Student: The target is small ribosomal subunit protein bS16 from Anaerolineae.

Target sequence: MVRIRLRRVGAKKQPSYRVVVAHSESPRDGRFIETIGFYNPRTDPPTVEIKAERALYWLQHGAQPSDPVVRMLRNLGIMDKFARLKAGADIETLLAELAEEKAAAEQKAALEKEAAEAEEAGPAEEVGEEVELAEAEAAEEGVPEKEDTGESSD

Starting minibinder: GPSKTKEEYLELFESYMEEVLEELGGKDITEDDLQDAFEKIIDKKASDEDLHVQMKLFQDYLAENDYDDQ

Predicted structure:
């Protein structure tokens, strides 16, 4: 059986995952058929990148994604396109739609980030000049909600 | 709505790992066994936002328990 699953990679302090296609009997750190993406839960927002054409190809050929990969594919819109691919839709059309949706989502996120930064800069710009090198470890302080503390990321 | 606190995420993670280790039950637990069991549990119990936090905590767990040595 062919699976689409997460293979752990990276340094101890900077671990991430590759999204790989492999035989189900293969170890996660062993042989694999193809790398089709990467996933880093440690970034904000989390980084999820999957090659849509490769994902659709393997799904069409019966590959079974692991549970978190299914969620990622669904959130990227790839599972919806796979349903249409099975119904006979043209793959080039589906890939073009996914690219347009990704570009639109990225533009929306960038505009929301600019708006948030403009709103924050308006009230607190002159206070936020200081750069606290010692505050680099603030991410480890155990504050329940990082964005809510109003520390460095503001 | 608001996301969970760091403490709430840690309590959930500890609960998930107790369930994982109980299901696996032995000494010859591989990283693959841990990841498979953990992924199944968080699929049933975690929202999409919670998923990413729990996967991050899982990475930290593996590093602390020497599963990172390849």
């Amino acid at each position: 059986m062919v699976r689409i699953r997460l293979r752990r990679v990276g340094a101890k302090k900077q671990p991430s995952y590759r999204v790989v296609v492999a035989h189900s009997e293969s170890p996660r750190d062993g042989r694999f058929i193809e790398t089709i993406g990467f996933y880093n839960p440690r970034t904000d927002p989390p980084t999820v990148e999957i090659k849509a054409e490769r994902a659709l190809y393997w799904l069409q050929h019966g590959a079974q994604p692991s549970d978190p990969v299914v969620r990622m594919l669904r959130n990227l819109g790839i599972m919806d396109k796979f349903a249409r691919l099975k119904a006979g839709a043209d793959i080039e059309t589906l890939l073009a739609e996914l690219a347009e949706e990704k570009a639109a989502a990225e533009q929306k996120a960038a505009l929301e980030k600019e708006a948030a930064e403009a709103e924050e800069a308006g009230p607190a710009e002159e206070v936020g000049e200081e750069v606290e090198l010692a505050e680099a470890e603030a991410a480890e302080e155990g504050v329940p909600e990082k964005e809510d503390t109003g520390e460095s990321s503001d | 709505g608001p996301s969970k606190t760091k403490e709430e995420y840690l309590e959930l993670f500890e609960s998930y790992m107790e369930e994982v280790l109980e299901e696996l039950g032995g000494k010859d637990i591989t990283e693959d066994d841990l990841q498979d069991a953990f992924e199944k549990i968080i699929d049933k119990k975690a929202s999409d936002e919670d998923l990413h936090v729990q996967m991050k905590l899982f990475q930290d767990y593996l590093a602390e328990n020497d599963y990172d040595d390849q």

All structures and binding outcomes here are computed predictions rather than measurements.

What does the replacement E31→W do in the binder?

Tutor: The predicted result is a tie, so the starting design remains the template for further replacements. In helix 2, E31 only grazes target R8, while tryptophan lies against R8, R28 and D29. Hydrogen bonds to the target's L6 backbone and N75 disappear and one to Y17 forms, so the changes may cancel out.

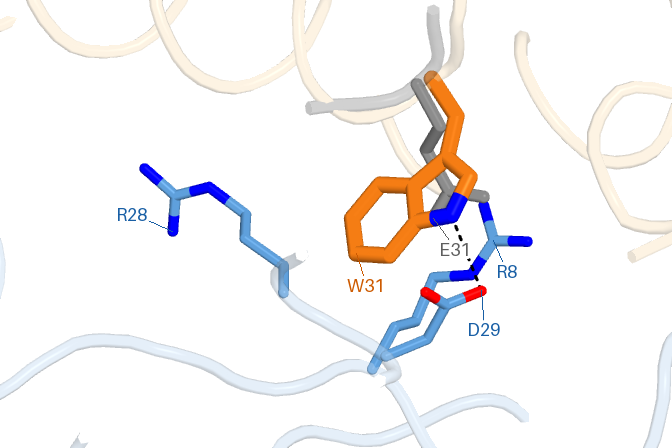
E31→W near target R8, R28 and D29, with the old side chain gray, the new one orange and target residues blue. These views use one predicted model apiece and draw its polar contacts as dashes; the text counts only contacts that most of the models share.

Student: What about I42→V, in the same helix?

Tutor: It is level by the score and is not kept. I42 hydrogen-bonds to target R71 through its backbone, whereas the smaller valine makes only marginal contact. That bond seems to matter little here.

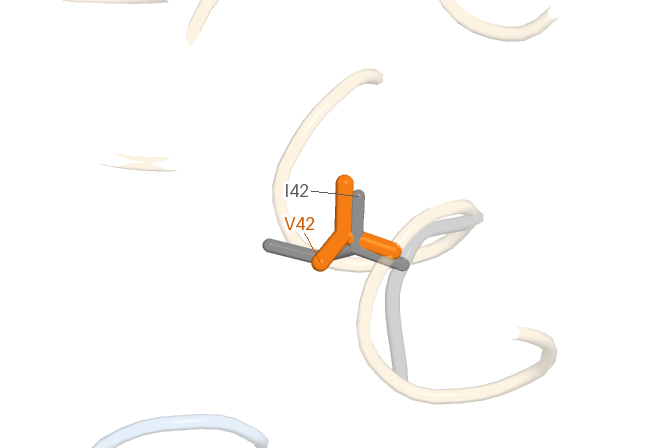
I42→V, with no target residue close enough to draw.

Student: How does D69→P fare in the binder's tail?

Tutor: It brings a predicted gain and becomes the template. D69 has no consistent contact, but proline nestles against target R8, V9, G10 and K12, and the backbone of binder Y67 gains a hydrogen bond to R8. Proline's ring restricts the backbone, which may settle the tail along this stretch.

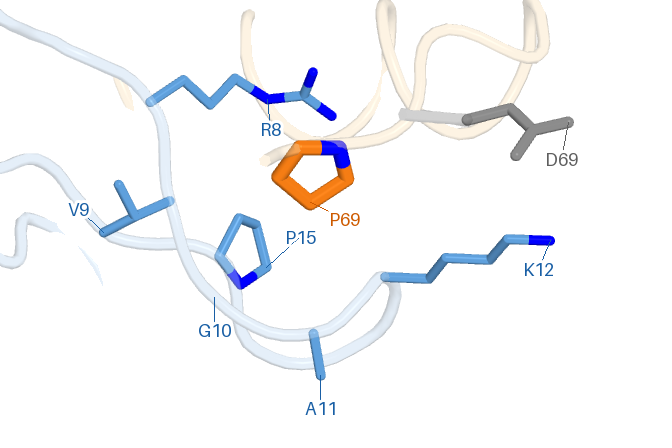
D69→P near target R8 to K12 and P15, with the old binder overlaid on the new pose.

Student: And Q35→Y together with L62→V?

Tutor: That candidate suffers a large predicted loss and is dropped. In the template, Q35 in helix 2 rests against target R28, and L62 in helix 3 against R8. With both replaced, the binder cannot be placed reliably, so there are no new contacts to interpret.

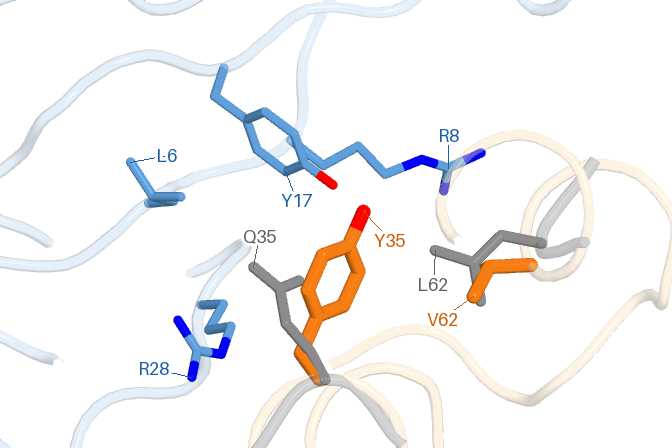
Q35→Y and L62→V overlaid on the earlier pose, near target L6, R8, Y17 and R28.

Student: What happens with L62→V alone?

Tutor: It is inferior by the score, though less severely, and the template stands. Valine still meets target R8, but binder P69 loses its packing on R8, V9 and G10. Leucine's longer reach may support the tail's position. The comparison also suggests that tyrosine at 35 adds to the pair's loss.

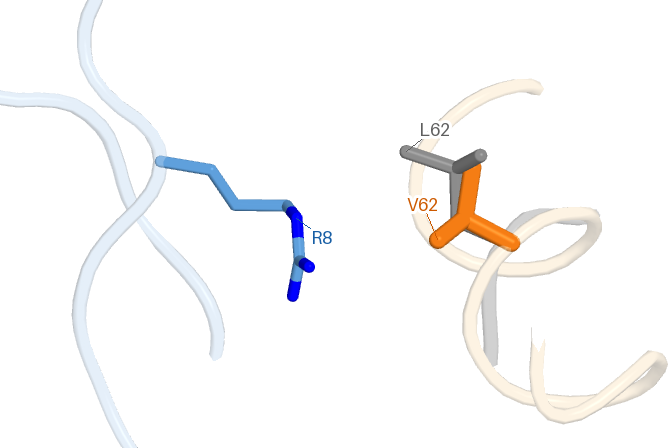
L62→V beside target R8.

Student: Suppose helix 3 takes K56→R and Y61→W.

Tutor: The pair is superior by the score, and both are carried forward. Like the lysine before it, R56 lies against target R42, and neither aromatic residue at 61 makes lasting contact. Binder Q59 even loses hydrogen bonds to R42 and the P15 backbone. The contacts do not explain this gain, and neither replacement can take the credit alone.

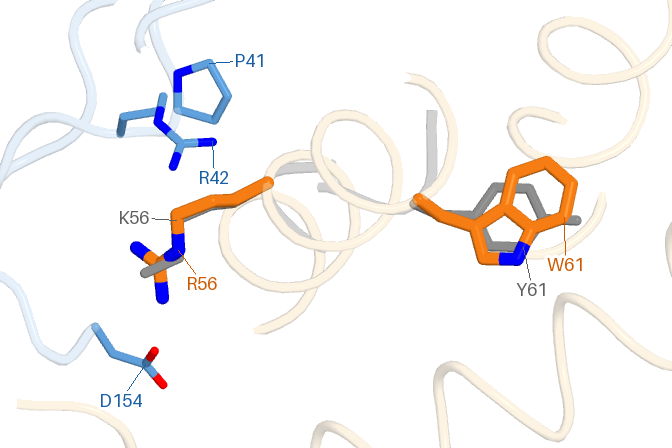
K56→R and Y61→W, with target P41, R42 and D154.

Student: What comes of H52→W with L62→E?

Tutor: A large predicted loss, with no dependable binding arrangement, so we keep the template. H52, in helix 3, hydrogen-bonds to target Y39 and packs against Y39 and P46, while L62 leans on R8. Tryptophan may be too bulky, or glutamate a poor substitute for leucine's nonpolar surface, but their effects cannot be separated.

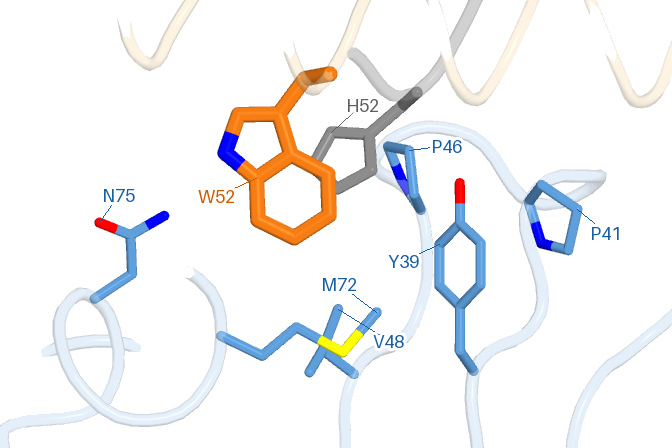
H52→W near target Y39, P41, P46, V48, M72 and N75.

Student: How about D36→M and S47→M?

Tutor: This candidate is far inferior by the score and is discarded, its position on the target left uncertain. D36 in helix 2 forms a salt bridge with target R28, which uncharged methionine cannot do. S47, in the loop after that helix, bonds to R71 through its backbone, and a larger side chain could disturb the turn. Either or both might be responsible.

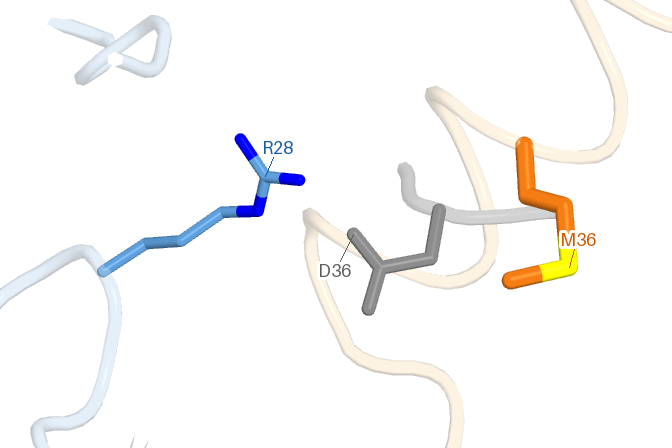
D36→M overlaid on the earlier pose, beside target R28.

Student: What does L51→M do in helix 3?

Tutor: It gives a predicted gain and joins the template. Leucine only brushes target Y39 and R71, whereas methionine packs against P68 and R71. Its flexible, unbranched chain probably fits better against the proline ring and the arginine's hydrocarbon stem.

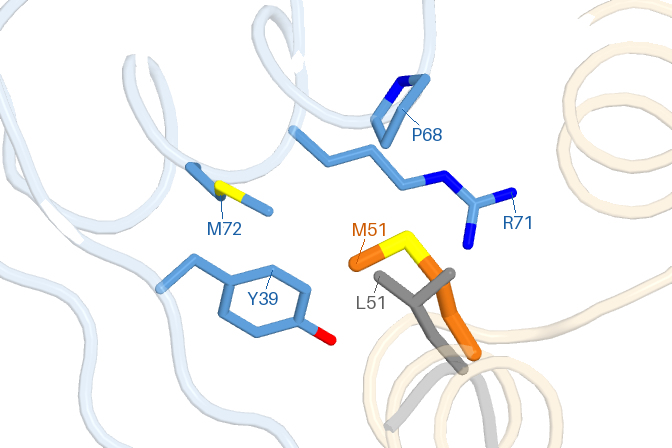
L51→M among target Y39, P68, R71 and M72.

Student: And D68→E in the tail?

Tutor: The prediction is essentially unchanged, so D68 stays. Both acidic side chains merely skim target R8 and K12. Binder D66 gains a salt bridge with K12 while P69 loses contact with A11, perhaps an even trade.

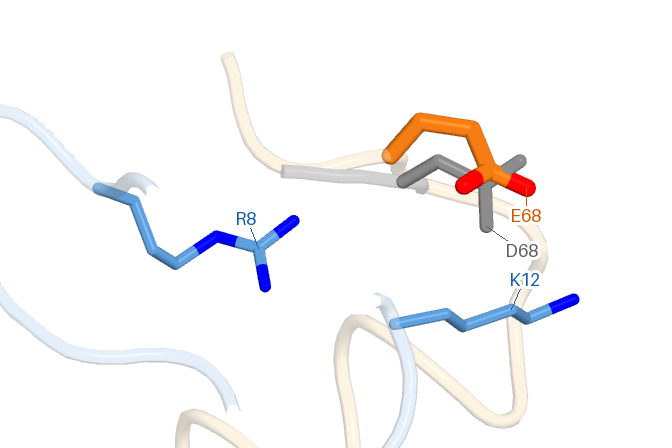
D68→E near target R8 and K12.

Student: What about D32→E in helix 2?

Tutor: Here there is a predicted loss, and aspartate is retained. D32 sits against target P27 and R28 and hydrogen-bonds to the R28 backbone. Glutamate keeps only the packing on R28. The charge is the same, so the extra carbon probably pushes the acidic group out of position.

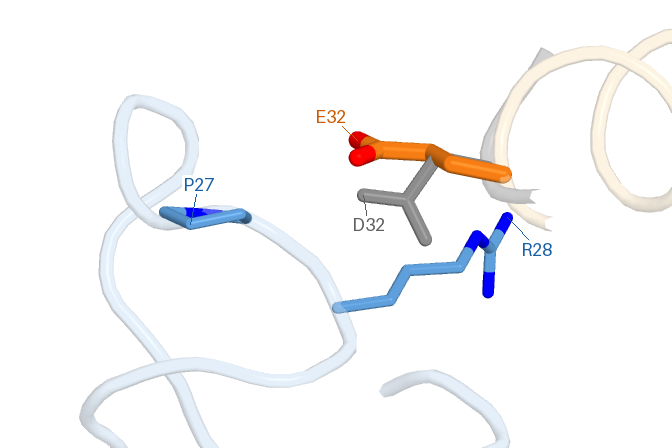
D32→E beside target P27 and R28.

Student: How does Q59→V compare in helix 3?

Tutor: It is inferior by the score and is set aside. Q59 lies against target P15, Y17 and P41. Valine keeps P15 and Y17 but exchanges P41 for R42, while binder R56 picks up P41. Glutamine's length and polar tip may suit this site better than a short nonpolar group.

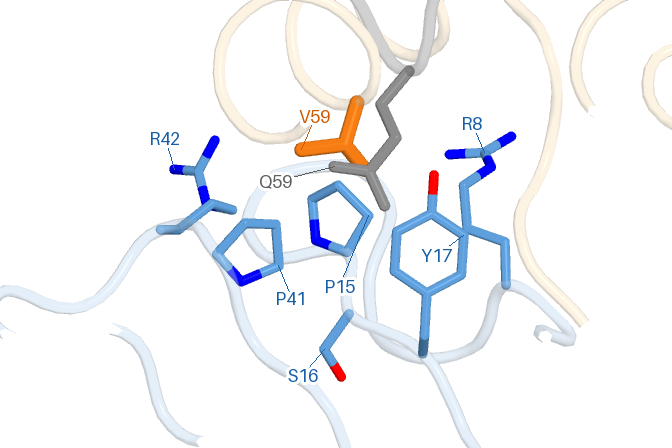
Q59→V among target R8, P15, S16, Y17, P41 and R42.

Student: What do K45→Y and A63→T do together?

Tutor: They yield a predicted gain, and both enter the template. Position 45, in helix 2, has no stable contact before or after. In helix 3, A63 hardly reaches target R8 and K12, but threonine hydrogen-bonds to R8 and the K12 backbone and packs against K12. The backbone of binder Q59 also gains a bond to R8. Threonine's hydroxyl offers a plausible explanation, though no candidate isolates it.

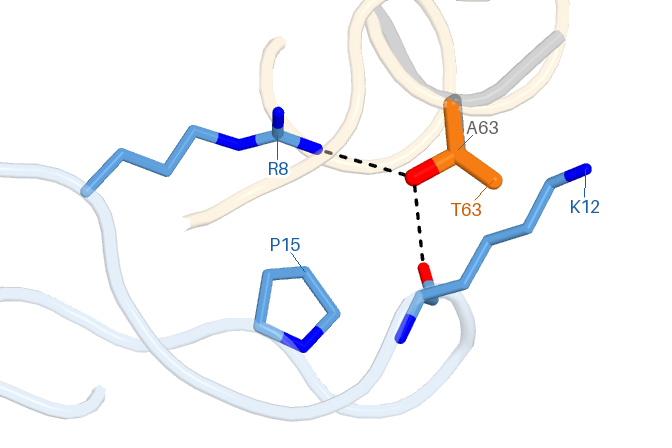
A63→T near target R8, K12 and P15.

Student: And M55→F with Q70→M?

Tutor: The two designs are comparable by the score, so neither replacement is adopted. In helix 3, phenylalanine keeps methionine's packing on target Y17, Y39 and P41 and adds L6 and P68. At the tail's tip, M70 loses glutamine's contact with V9 but keeps D29 and the backbone-to-backbone hydrogen bonds with R8 and G10. Those bonds need no particular side chain, which may explain their survival. The two replacements could both be neutral or could offset each other.

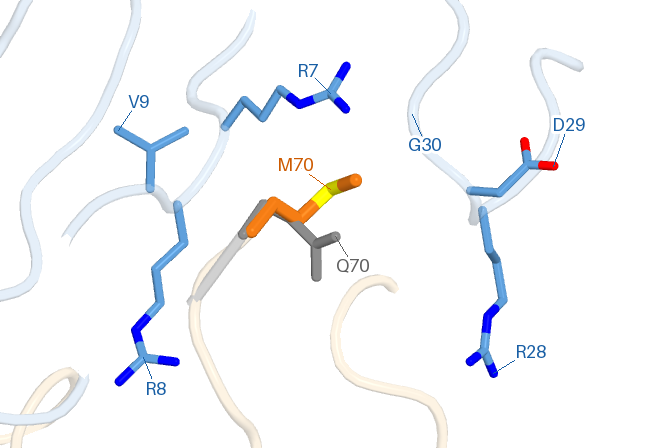
Q70→M near target R7, R8, V9, R28, D29 and G30.

Student: What follows from D48→H and T63→E in helix 3?

Tutor: A predicted loss, leaving the template as it is. D48 has a salt bridge to target R71 and a hydrogen bond to N75, while histidine only rests against them. E63 still packs on K12 and bonds to the K13 backbone, but gives up threonine's bonds to R8 and the K12 backbone. The backbones of binder I42 and Q59 also lose their bonds to R71 and R8, respectively, although D68 gains one to R8. Disruption at either site could account for the result.

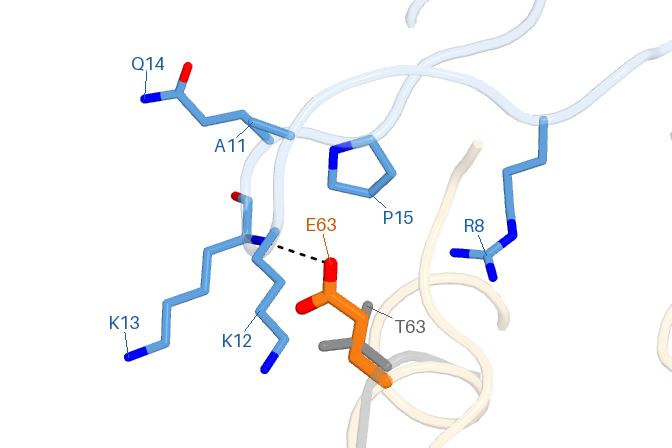
T63→E near target R8 and A11 to P15.

Student: What is the effect of L62→A?

Tutor: Alanine is inferior by the score, so leucine stays. Packing on target R8 dwindles to a glancing touch, and the same backbone bonds from binder I42 and Q59 are lost. Together with the valine result, this suggests that position 62 needs enough nonpolar bulk to support R8 and the contacts around it.

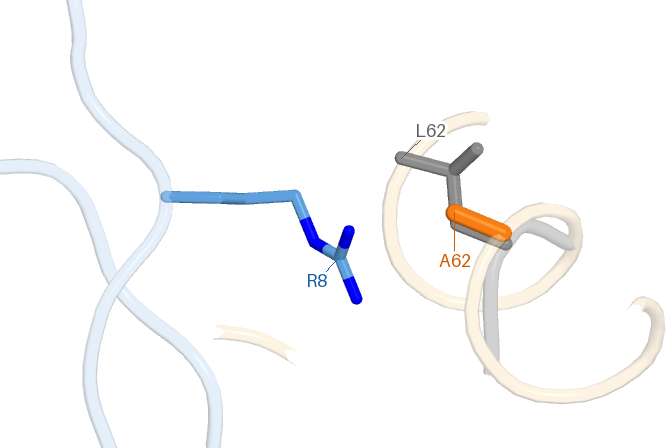
L62→A beside target R8.

Student: How do F58→M and Q59→A fare in that helix?

Tutor: They produce a predicted loss and are not carried forward. F58 just grazes target Y17, and methionine has no persistent contact. A59 still meets P15 and Y17 but loses glutamine's packing and hydrogen bonds with R8. Binder Q35 also lets go of Y17, although the M55 backbone gains a bond to it. This fits a need for a longer polar residue at 59, but the replacement at 58 may contribute.

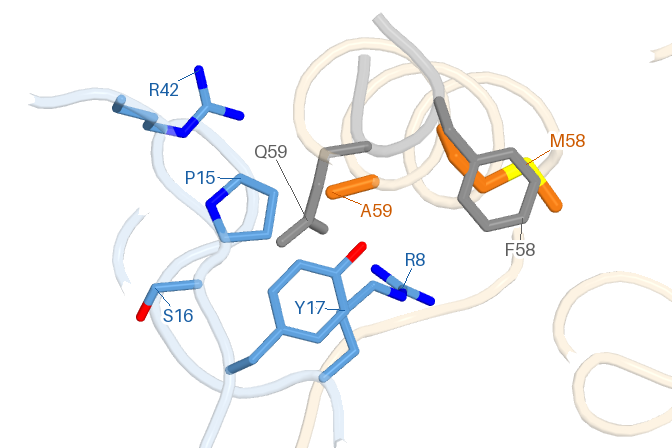
Q59→A and F58→M near target R8, P15, S16, Y17 and R42.

Student: Which design comes out best overall?

Tutor: The one carrying K45→Y, L51→M, K56→R, Y61→W, A63→T and D69→P. It is far superior to the start by the score, and its interface is predicted with confidence.

Final sequence: GPSKTKEEYLELFESYMEEVLEELGGKDITEDDLQDAFEKIIDKYASDEDMHVQMRLFQDWLTENDYDPQ

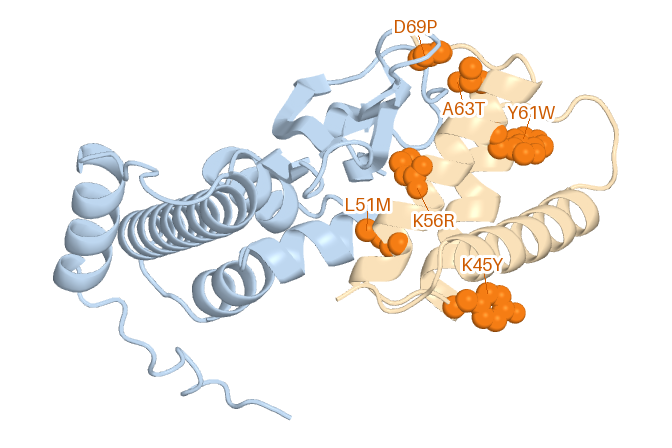
The final complex, with the target pale blue, the binder pale orange and side chains that differ from the start as orange spheres.

Student: What does this target want from a binder?

Tutor: The predictions favor acidic side chains facing its arginines: binder D32, D36 and E39 at target R28, D48 at R71, D60 at R42 and E31 at R8. These pairings are mostly read from the modelled structure, but at 32 the comparison specifically favors the shorter aspartate.

They also favor close packing along helix 3, with flexible M51 against target P68 and R71, H52 bonding to Y39, and methionine or possibly phenylalanine at 55 against Y17, Y39 and P41. Around target R8 to K12, the preferred arrangement has a long polar Q59, a bulky nonpolar L62, a small hydrogen-bonding T63 and a rigid P69, with the tail's backbone bonding to the target's.

The predictions argue against shortening binder residues 59 or 62, or lengthening 32. Bulky aromatics at 35 or 52, removal of the charge at 36 or 48, methionine at 47 and glutamate at 62 or 63 also deserve caution, though that evidence comes only from paired replacements. Extra contact alone, as with tryptophan at 31, need not bring a predicted gain.